# Side-chain changes in a minibinder for a glycosyl transferase domain protein

The target is a glycosyl transferase family 1 domain-containing protein from Pseudomonadota.

Target sequence: MTLFIHAPNVHQGGGRTLLSALLGQVDKTACCVLDERMNKSDAVFNPATHSIKPTLFDRLCAEIFLAKNAKADDIVLCFGNLPPLFKSRAKVTVFLQNRYMFGTHDFSRFALGTKLRLWLERWWFCTRMRSNYQIIVQSVTMQRELQSSLGFKATVLPFLAANDEPSIITAESFQNKEFDFVYVSSAEPHKNHAALLEAWVLLAEQGIKPTLALTVSGQTAANVAQLIEQKKTAHGLQITNFGTLKHGDVHNLYRASNALIFPSKLESFGLPLLEASKLGMPVLAPELDYVRDVIEPAQTFDPNSPTSIARAVLRHLNIHLPKTETVDAKAFLAHVLQQDKQ

Starting binder sequence: GPGEFFRRLNHFKSPDATREERRAFIRFLMEIAYDNEFGGKDPAKRRRFMQAVDRYINGEPAALNEMAELASDSGAAGPFLALVRPAAAYL

Structure prediction before any mutation:
């Protein structure tokens, strides 16, 4: 019996973090096929590890490798959302992390190349998934959506990465809870940075400038990073963008922050929510199923409304702005008559 | 073993591989794909499929259509074509 870890398309994001943690626990006899963009610093070296180039041909050869070498008494873990391309004799489990793989989730805002990749991967999943393969998902909401949209059953079994990386951002660097809020995220459209920044603009218009730590970086993040600097400069916002941080540095950034604000519109698994909850941090998050699946947020908001986000921040800070009071008809008429004399 | 597969793949991609070595590896890939999808249920169909593979890698483009037809009953035609076309580009 051999364990095959089939992860030729995992190289970034939460998937990379979870895969690195998993690889640290596998036996030396496990046969691993990885994306060459996964480097040794992110994974424990295993003698039976093979890396492939991120090309269509090399990916297909990895699928043939799996088909040839995985026998009926073997176990295959497909860690990249997709079942084996060719029928496997082994006991196959697919770890499905991407909610865009099924259902009616809108991805019209993605770049054309990403849209084409998602359409291909949806086709692959829908046509190559077999009833005898097992599926693991990270949340009850994802389990429910998978069953309702495609009729596949899944086990809910989320896991967390161990925090074992050295930190370059220490508690001494973040004395006295340096940041009011933190949001650890990449720049994908569903992460919703534009609405968050607009909420900070609305707060600043009221004279309220809470400190915010962000972790946006990368070439695909250039537009979001530029938007951050534009809004920061134009409105005097107290925002610090650290760029991409290692997992240990993220943990220390949470410890230096009073609250997590998490305006993402869609997540397969809200790992940052769980990490914040384990630290006892208050969380401000959308009133959406993916949030409630993992935590009880301290404040909720409508992620499509910068005003709603700003109001959640005000509630968290216990700041009460004046409300418009009504007058009676007499006072209304008196006002109209006085404007006439002006 | 598993290491042998990746050694053969690396050789296939290298400038040192002969055309016959490349054809042999393409047949090997297509045999594995076919046998995993269909097993031994229809030996005549398997023979026709592998004959179509041989015709394609020897320069008959129309053989793609026969491969697709023979693989269509499992929804696997797309994957087979996606494998054989880039592999044949090395020839």
């Amino acid at each position: 019996m051999t364990l095959f870890i089939h992860a030729p398309n995992v190289h970034q994001g939460g998937g990379r973090t979870l895969l690195s943690a998993l690889l640290g626990q596998v036996d030396k006899t496990a046969c691993c096929v990885l994306d060459e963009r996964m480097n040794k610093s992110d994974a424990v070296f295993n003698p039976a590890t093979h890396s492939i180039k991120p090309t269509l041909f090399d990916r297909l050869c990895a699928e043939i490798f799996l088909a040839k070498n995985a026998k009926a008494d073997d176990i295959v873990l497909c860690f990249g959302n997709l079942p084996p391309l060719f029928k496997s004799r082994a006991k196959v489990t697919v770890f499905l992390q991407n909610r865009y793989m099924f259902g009616t989730h809108d991805f019209s805002r993605f770049a054309l190349g990403t849209k084409l990749r998602l359409w291909l991967e949806r086709w692959w999943f829908c046509t190559r998934m077999r009833s005898n393969y097992q599926i693991i998902v990270q949340s009850v909401t994802m389990q429910r959506e998978l069953q309702s949209s495609l009729g596949f059953k899944a086990t809910v079994l989320p896991f967390l990465a161990a925090n074992d990386e050295p930190s370059i951002i220490t508690a001494e660097s973040f004395q006295n809870k340096e940041f009011d809020f933190v949001y650890v995220s990449s720049a994908e459209p569903h992460k919703n940075h534009a609405a968050l920044l607009e909420a900070w603009v609305l707060l600043a218009e009221q004279g309220i400038k809470p400190t915010l730590a962000l972790t946006v970086s990368g070439q695909t993040a250039a537009n979001v990073a530029q938007l951050i600097e534009q809004k920061k400069t134009a409105h005097g916002l107290q925002i610090t963008n650290f760029g991409t941080l290692k997992h240990g540095d993220v943990h220390n950034l949470y410890r230096a922050s009073n609250a997590l604000i998490f305006p993402s519109k869609l997540e397969s698994f809200g790992l940052p929510l769980l990490e914040a909850s384990k630290l006892g941090m208050p969380v401000l998050a959308p009133e959406l199923d993916y949030v409630r699946d993992v935590i009880e947020p301290a404040q909720t908001f409508d992620p499509n409304s910068p005003t709603s986000i700003a109001r959640a921040v005000l509630r968290h800070l216990n700041i009460h702005l004046p409300k418009t009071e009504t007058v009676d008809a007499k006072a209304f008429l008196a006002h109209v008559l006085q404007q006439d004399k002006q | 073993g598993p290491g042998e597969f990746f050694r053969r793949l690396n050789h296939f991609k290298s400038p040192d591989a002969t055309r016959e070595e490349r054809r042999a590896f393409i047949r090997f890939l297509m045999e594995i794909a076919y046998d995993n999808e269909f097993g031994g249920k229809d030996p005549a169909k398997r023979r026709r499929f592998m004959q179509a593979v041989d015709r394609y890698i020897n320069g008959e483009p129309a053989a793609l259509n026969e491969m697709a037809e023979l693989a269509s009953d499992s929804g696997a035609a797309g994957p087979f074509l996606a494998l054989v076309r880039p592999a044949a580009a090395y020839l």

All structures here are computed, and every effect on binding is a prediction drawn from those modelled interfaces, not a measurement.

## Lys13Asn

What happens when Lys13, in the binder's first helix, becomes asparagine?

The model rates this variant less likely to bind. In the starting design, Lys13 lies against the target's Phe57 and forms a salt bridge with its Asp58. Asparagine is shorter and uncharged, so it cannot make that ion pair. This may explain the setback, but the variant cannot be placed reliably on the target, so its contacts are unknown. The starting design remains the parent sequence, on which the next variant is built.

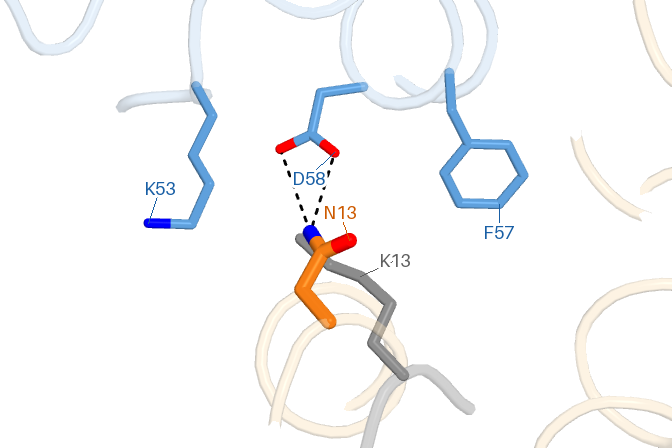
Lys13Asn beside target residues Lys53, Phe57 and Asp58, with the old side chain in gray, the new one in orange and the target's residues in blue. Each close-up shows one of several predicted models, with close polar atoms joined by dashes; the text follows the consensus of the predictions, so the two can differ.

## Tyr90Arg

How does the binder fare with arginine in place of Tyr90, in its fifth helix?

Binding becomes less likely in the prediction. Tyr90 rests against the target's Phe57, and a flexible, charged arginine is probably a poorer partner for that ring than another aromatic residue. No dependable bound arrangement emerges to show where the arginine goes. The change is dropped.

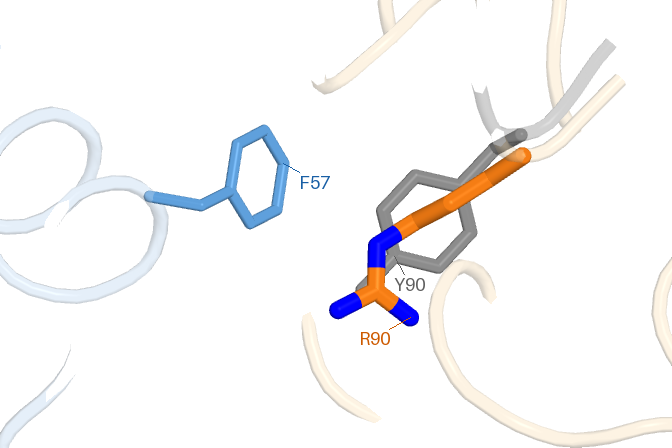
Tyr90Arg shown with the target's Phe57.

## Ile32Asn

What follows from changing Ile32, in the binder's second helix, to asparagine?

By the model, the variant is less likely to bind. Ile32 sits against Ile64, Ala67 and Lys68 on a target helix. That surface offers mostly hydrocarbon, including the long stem of the lysine, so an amide would plausibly find little to replace its hydrogen bonds with water. The variant's placement is too uncertain to check this, and the parent sequence keeps Ile32.

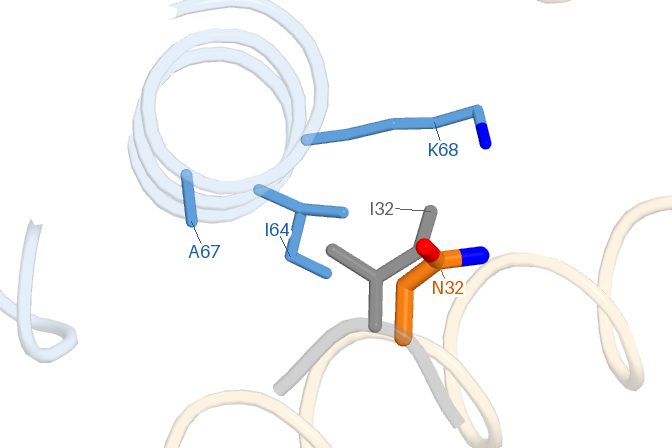
Ile32Asn next to target residues Ile64, Ala67 and Lys68.

## Asn36Ala

One turn further along the binder's second helix, what does replacing Asn36 with alanine do?

It makes the design far more likely to bind, according to the model. Asn36 contacts the target's Ala67 and hydrogen bonds to the target backbone at Ala67 and Lys87. Alanine gives up those bonds and only grazes the target's Ala67, Phe86 and Lys87.

The contacts alone do not explain the gain. Alanine favors a helix more than asparagine does, and it avoids the cost of stripping water from an amide, so the lost bonds may have been worth less than they appear. Asn36Ala enters the parent sequence.

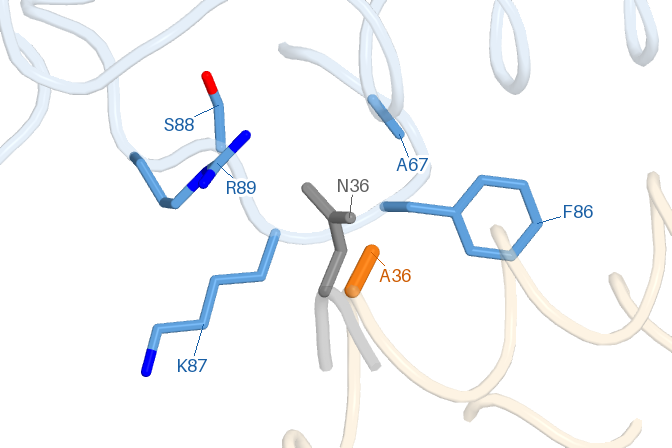
Asn36Ala with the target's Ala67, Phe86, Lys87, Ser88 and Arg89.

## Tyr90Arg with Ala36 in place

What does Tyr90Arg do in a binder that now carries Ala36?

The model finds this variant far less likely to bind than the parent sequence. Where tyrosine leans on the target's Phe57, arginine hardly meets it, and the binder's Leu9 loses its contact with Phe57 as well. This suggests that Tyr90 supports a hydrophobic cluster around that ring, shared between the binder's first and fifth helices. Tyr90 stays.

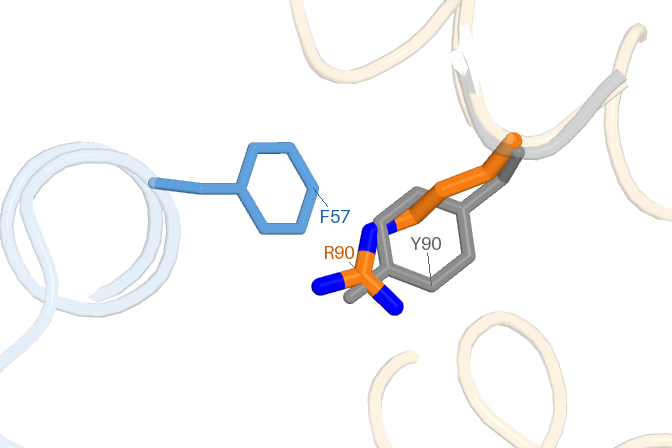
Tyr90Arg in the Ala36 binder, alongside the target's Phe57.

## Gly75Trp

What is the effect of turning Gly75, in a binder loop, into tryptophan?

The predicted chance of binding falls. Glycine just brushes the target's Arg128, whereas tryptophan settles against its Thr127. The added contact does not account for the decline; perhaps the loop accommodates such a bulky ring poorly. The parent sequence is unchanged.

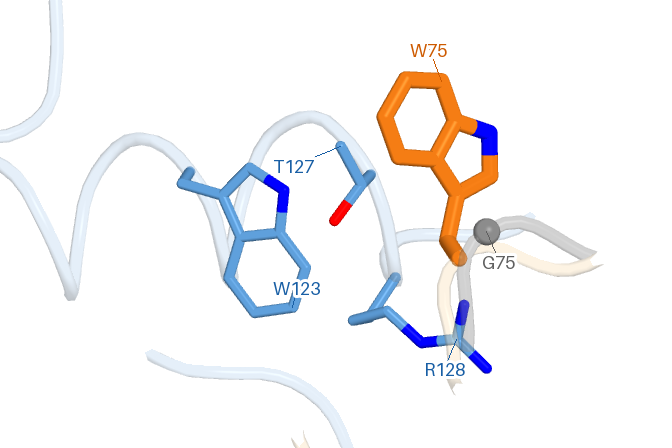
Gly75Trp near target residues Trp123, Thr127 and Arg128.

## Lys13Phe and Leu83Arg

How does the binder respond to Lys13Phe in its first helix together with Leu83Arg in its fifth?

It becomes far less likely to bind, by the model. In the parent sequence, Lys13 pairs with the target's Asp58, though it also lies near the target's positively charged Lys53. The binder's Leu83 nestles against the target's Ile64.

Phenylalanine cannot form the salt bridge, and arginine would bring a charge onto a nonpolar patch. Either could be costly, but the changes come together and yield no trustworthy model of the complex, so the blame cannot be divided. Neither is kept.

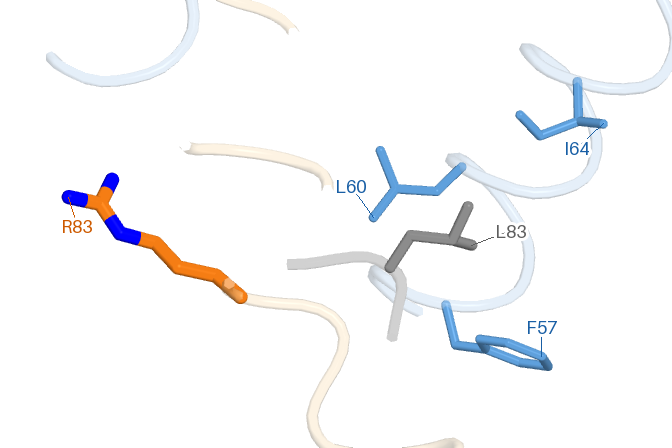
Leu83Arg with target residues Phe57, Leu60 and Ile64, the variant being superimposed on the pose of the parent sequence.

## Ile32Gln

What if the binder's Ile32 becomes glutamine?

The model judges binding less likely. Glutamine still reaches the target's Ile64 and Lys68 but loses the contact that isoleucine makes with Ala67. As with asparagine, an amide side chain seems a poor match for this largely nonpolar spot. The change is set aside.

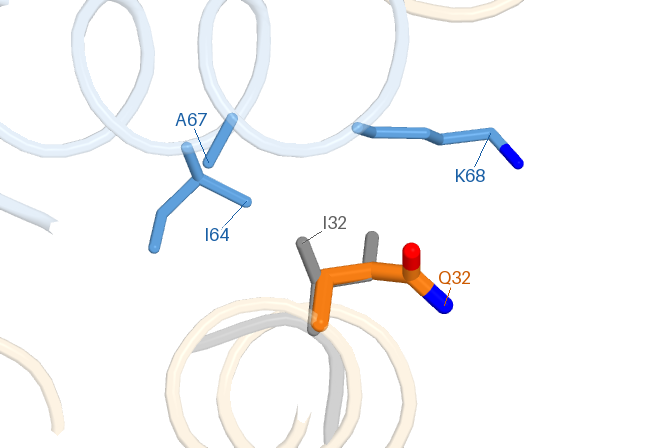
Ile32Gln beside the target's Ile64, Ala67 and Lys68.

## Ile32Val

And what if Ile32 becomes valine?

This variant is more likely to bind in the model's estimate. Valine touches the same target residues as isoleucine, namely Ile64, Ala67 and Lys68, so the contacts give no clear reason. Both side chains are nonpolar and branch at the beta carbon, next to the backbone, and valine, being one carbon smaller, may fit the space more comfortably. The parent sequence now carries Val32 and Ala36.

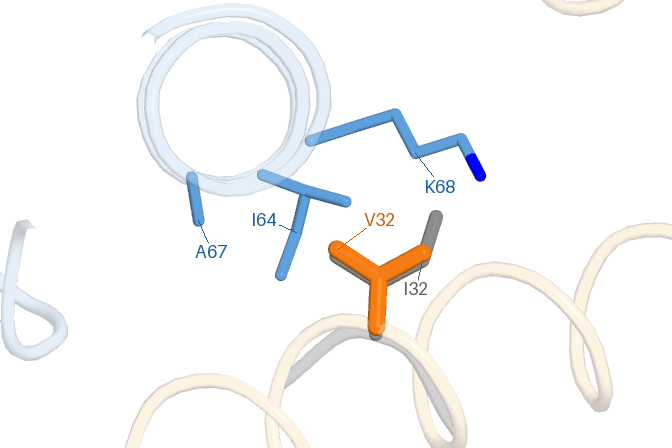
Ile32Val beside the target's Ile64, Ala67 and Lys68.

## Val32Thr and Glu60Asp

What comes of combining Val32Thr in the binder's second helix with Glu60Asp in one of its loops?

The variant is predicted to be about as likely to bind as the parent sequence. Threonine keeps contact with the target's Ile64 and Lys68, though not with Ala67. Binder position 60 has no consistent contact with the target as either glutamate or aspartate.

Threonine has nearly the shape of valine, which may be why it appears tolerated where the amides are not, although it is not tested alone. Neither change is carried forward.

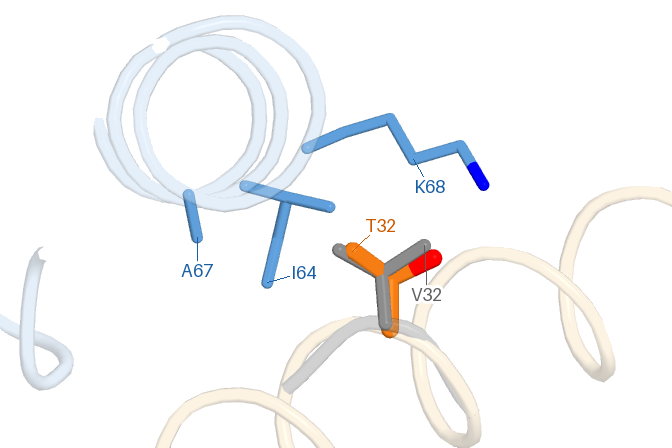
Val32Thr with target residues Ile64, Ala67 and Lys68.

## Ala33Gly and Glu37Gln

How do Ala33Gly and Glu37Gln, both in the binder's second helix, affect the design?

Together they leave it far less likely to bind, by the model. Ala33 sits against the target's Phe86, while glycine only skims that ring and the target's Ile64. Glu37 contacts the target's Phe86 and Lys87, hydrogen bonds to the Lys87 backbone, and forms salt bridges with its Arg128 and Arg130. Glutamine makes just a hydrogen bond to Arg128.

Elsewhere, the binder's Leu29 and Tyr90 come away from the target's Phe57, and the binder's Pro79 from Phe86. Losing the charge and loosening the helix with glycine could both contribute, but their effects cannot be separated. The parent sequence retains Ala33 and Glu37.

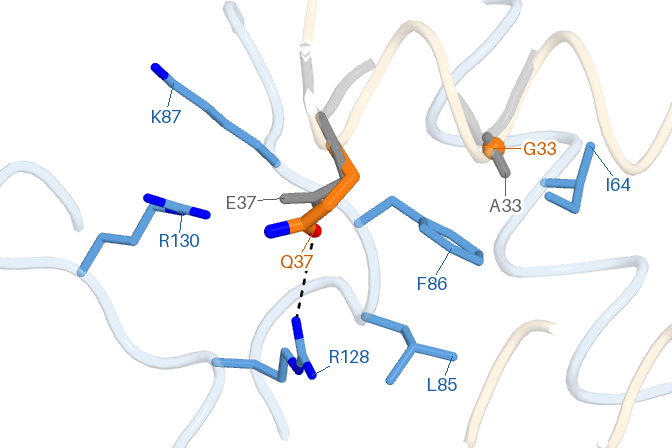
Glu37Gln and Ala33Gly with the target's Ile64, Leu85, Phe86, Lys87, Arg128 and Arg130.

## Gly75Pro and Pro86Leu

What happens with Gly75Pro in the binder's loop and Pro86Leu in its fifth helix?

The model makes this variant more likely to bind. Pro75 rests on the target's Thr127, replacing glycine's faint touch on Arg128. Leu86 keeps the contact that Pro86 has with the target's Phe57 and extends to its Leu56. Meanwhile, the binder's Leu29 loses contact with Phe57, and its Glu37 gives up both the target's Phe86 and the hydrogen bond to the Lys87 backbone.

Leucine offers more nonpolar surface and usually suits a helix better than proline, while proline may steady the loop. Neither can be credited alone, and both join the parent sequence.

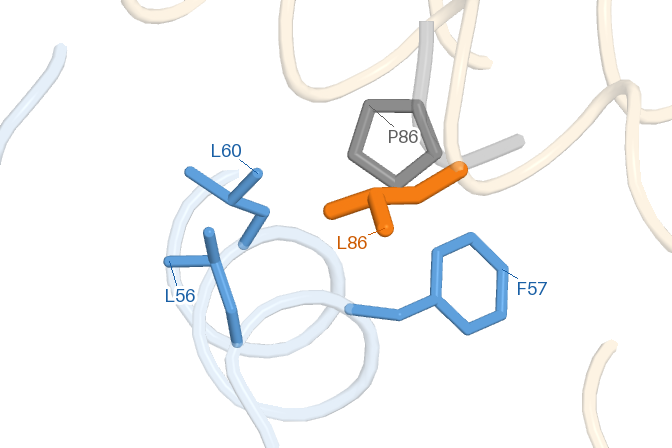
Pro86Leu near target residues Leu56, Phe57 and Leu60.

## Leu29Ser and Leu86Lys

What is the result of pairing Leu29Ser in the binder's second helix with Leu86Lys in its fifth?

Binding is less likely, the model predicts. Serine still touches the target's Ile64, as Leu29 does, but has much less hydrocarbon to offer. Lys86 stays against the target's Phe57 and loses Leu56, while the binder's Lys13 ends up near the like charge of the target's Lys53. Thinner hydrophobic packing at either changed position is a plausible cause. Both leucines are retained.

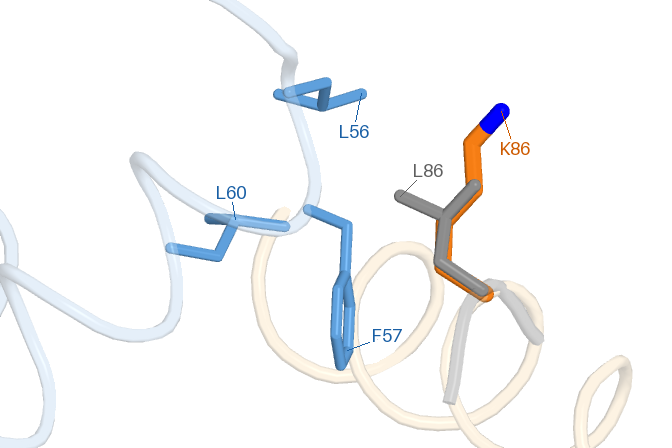
Leu86Lys near target residues Leu56, Phe57 and Leu60.

## Val32Thr and Pro75Asp

How does Val32Thr perform alongside Pro75Asp in the binder's loop?

The modelled likelihood of binding is about the same. Here threonine keeps valine's contacts with the target's Ile64, Ala67 and Lys68. Asp75 meets the target's Thr127, as proline does, and adds a salt bridge to its Arg128. The binder's Pro2 also gains contact with the target's Cys31.

The extra contacts bring no evident advantage: both changes may be neutral, or they may offset each other. The parent sequence keeps Val32 and Pro75.

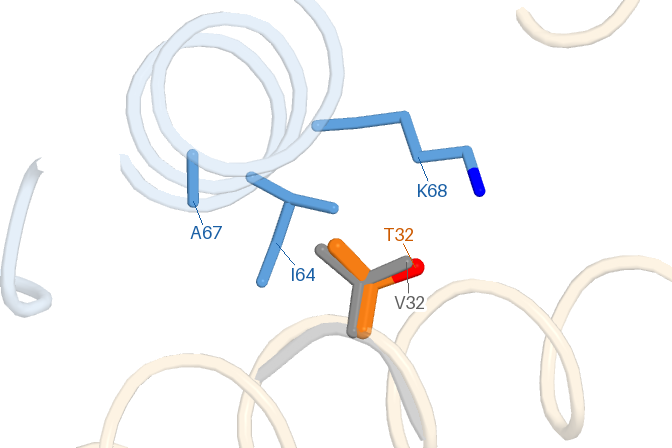
Val32Thr, from the variant that also carries Pro75Asp, with the target's Ile64, Ala67 and Lys68.

## Ile32Val, Asn36Ala, Gly75Pro and Pro86Leu together

The best design overall carries these four changes and, by the model, is far more likely to bind than the starting design.

Final binder sequence: GPGEFFRRLNHFKSPDATREERRAFIRFLMEVAYDAEFGGKDPAKRRRFMQAVDRYINGEPAALNEMAELASDSPAAGPFLALVRLAAAYL

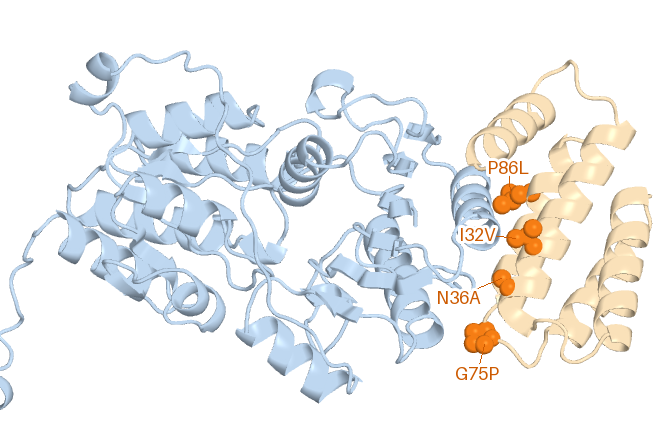
The whole final complex, with the target in pale blue, the binder in pale orange and the side chains that differ from the start as orange spheres.

## What this target wants from a binder

The predictions favor broad nonpolar coverage of the target's helical surface from Leu56 to Lys68. The target's Phe57 is surrounded by the binder's Leu9, Phe12, Lys13, Leu83, Leu86, Ala87 and Tyr90, with the aromatic ring at 90 clearly preferred to arginine. The binder's Phe5, Leu29, Val32 and Leu83 cover the target's Ile64, while Pro2, Phe5 and Phe6 meet its Phe65. On a nearby target loop, Phe86 is met by the binder's Ala33, Pro79 and Phe80. Many of these binder positions are never varied, so their role rests on modelled contacts alone.

Within the binder, the predictions favor a compact, beta-branched residue at 32, alanine at 36, and leucine at 86 together with proline at 75, where aspartate also appears tolerated. They also favor keeping Lys13 and Glu37, whose charges complement the target's Asp58 and Arg128.

Binder changes to avoid, by the model, are amides at 13, 32 and 36, tryptophan at 75 and arginine at 90. Positive charges at 83 or 86, phenylalanine at 13, serine at 29, glycine at 33 and glutamine at 37 are also suspect, though each is seen only alongside another change.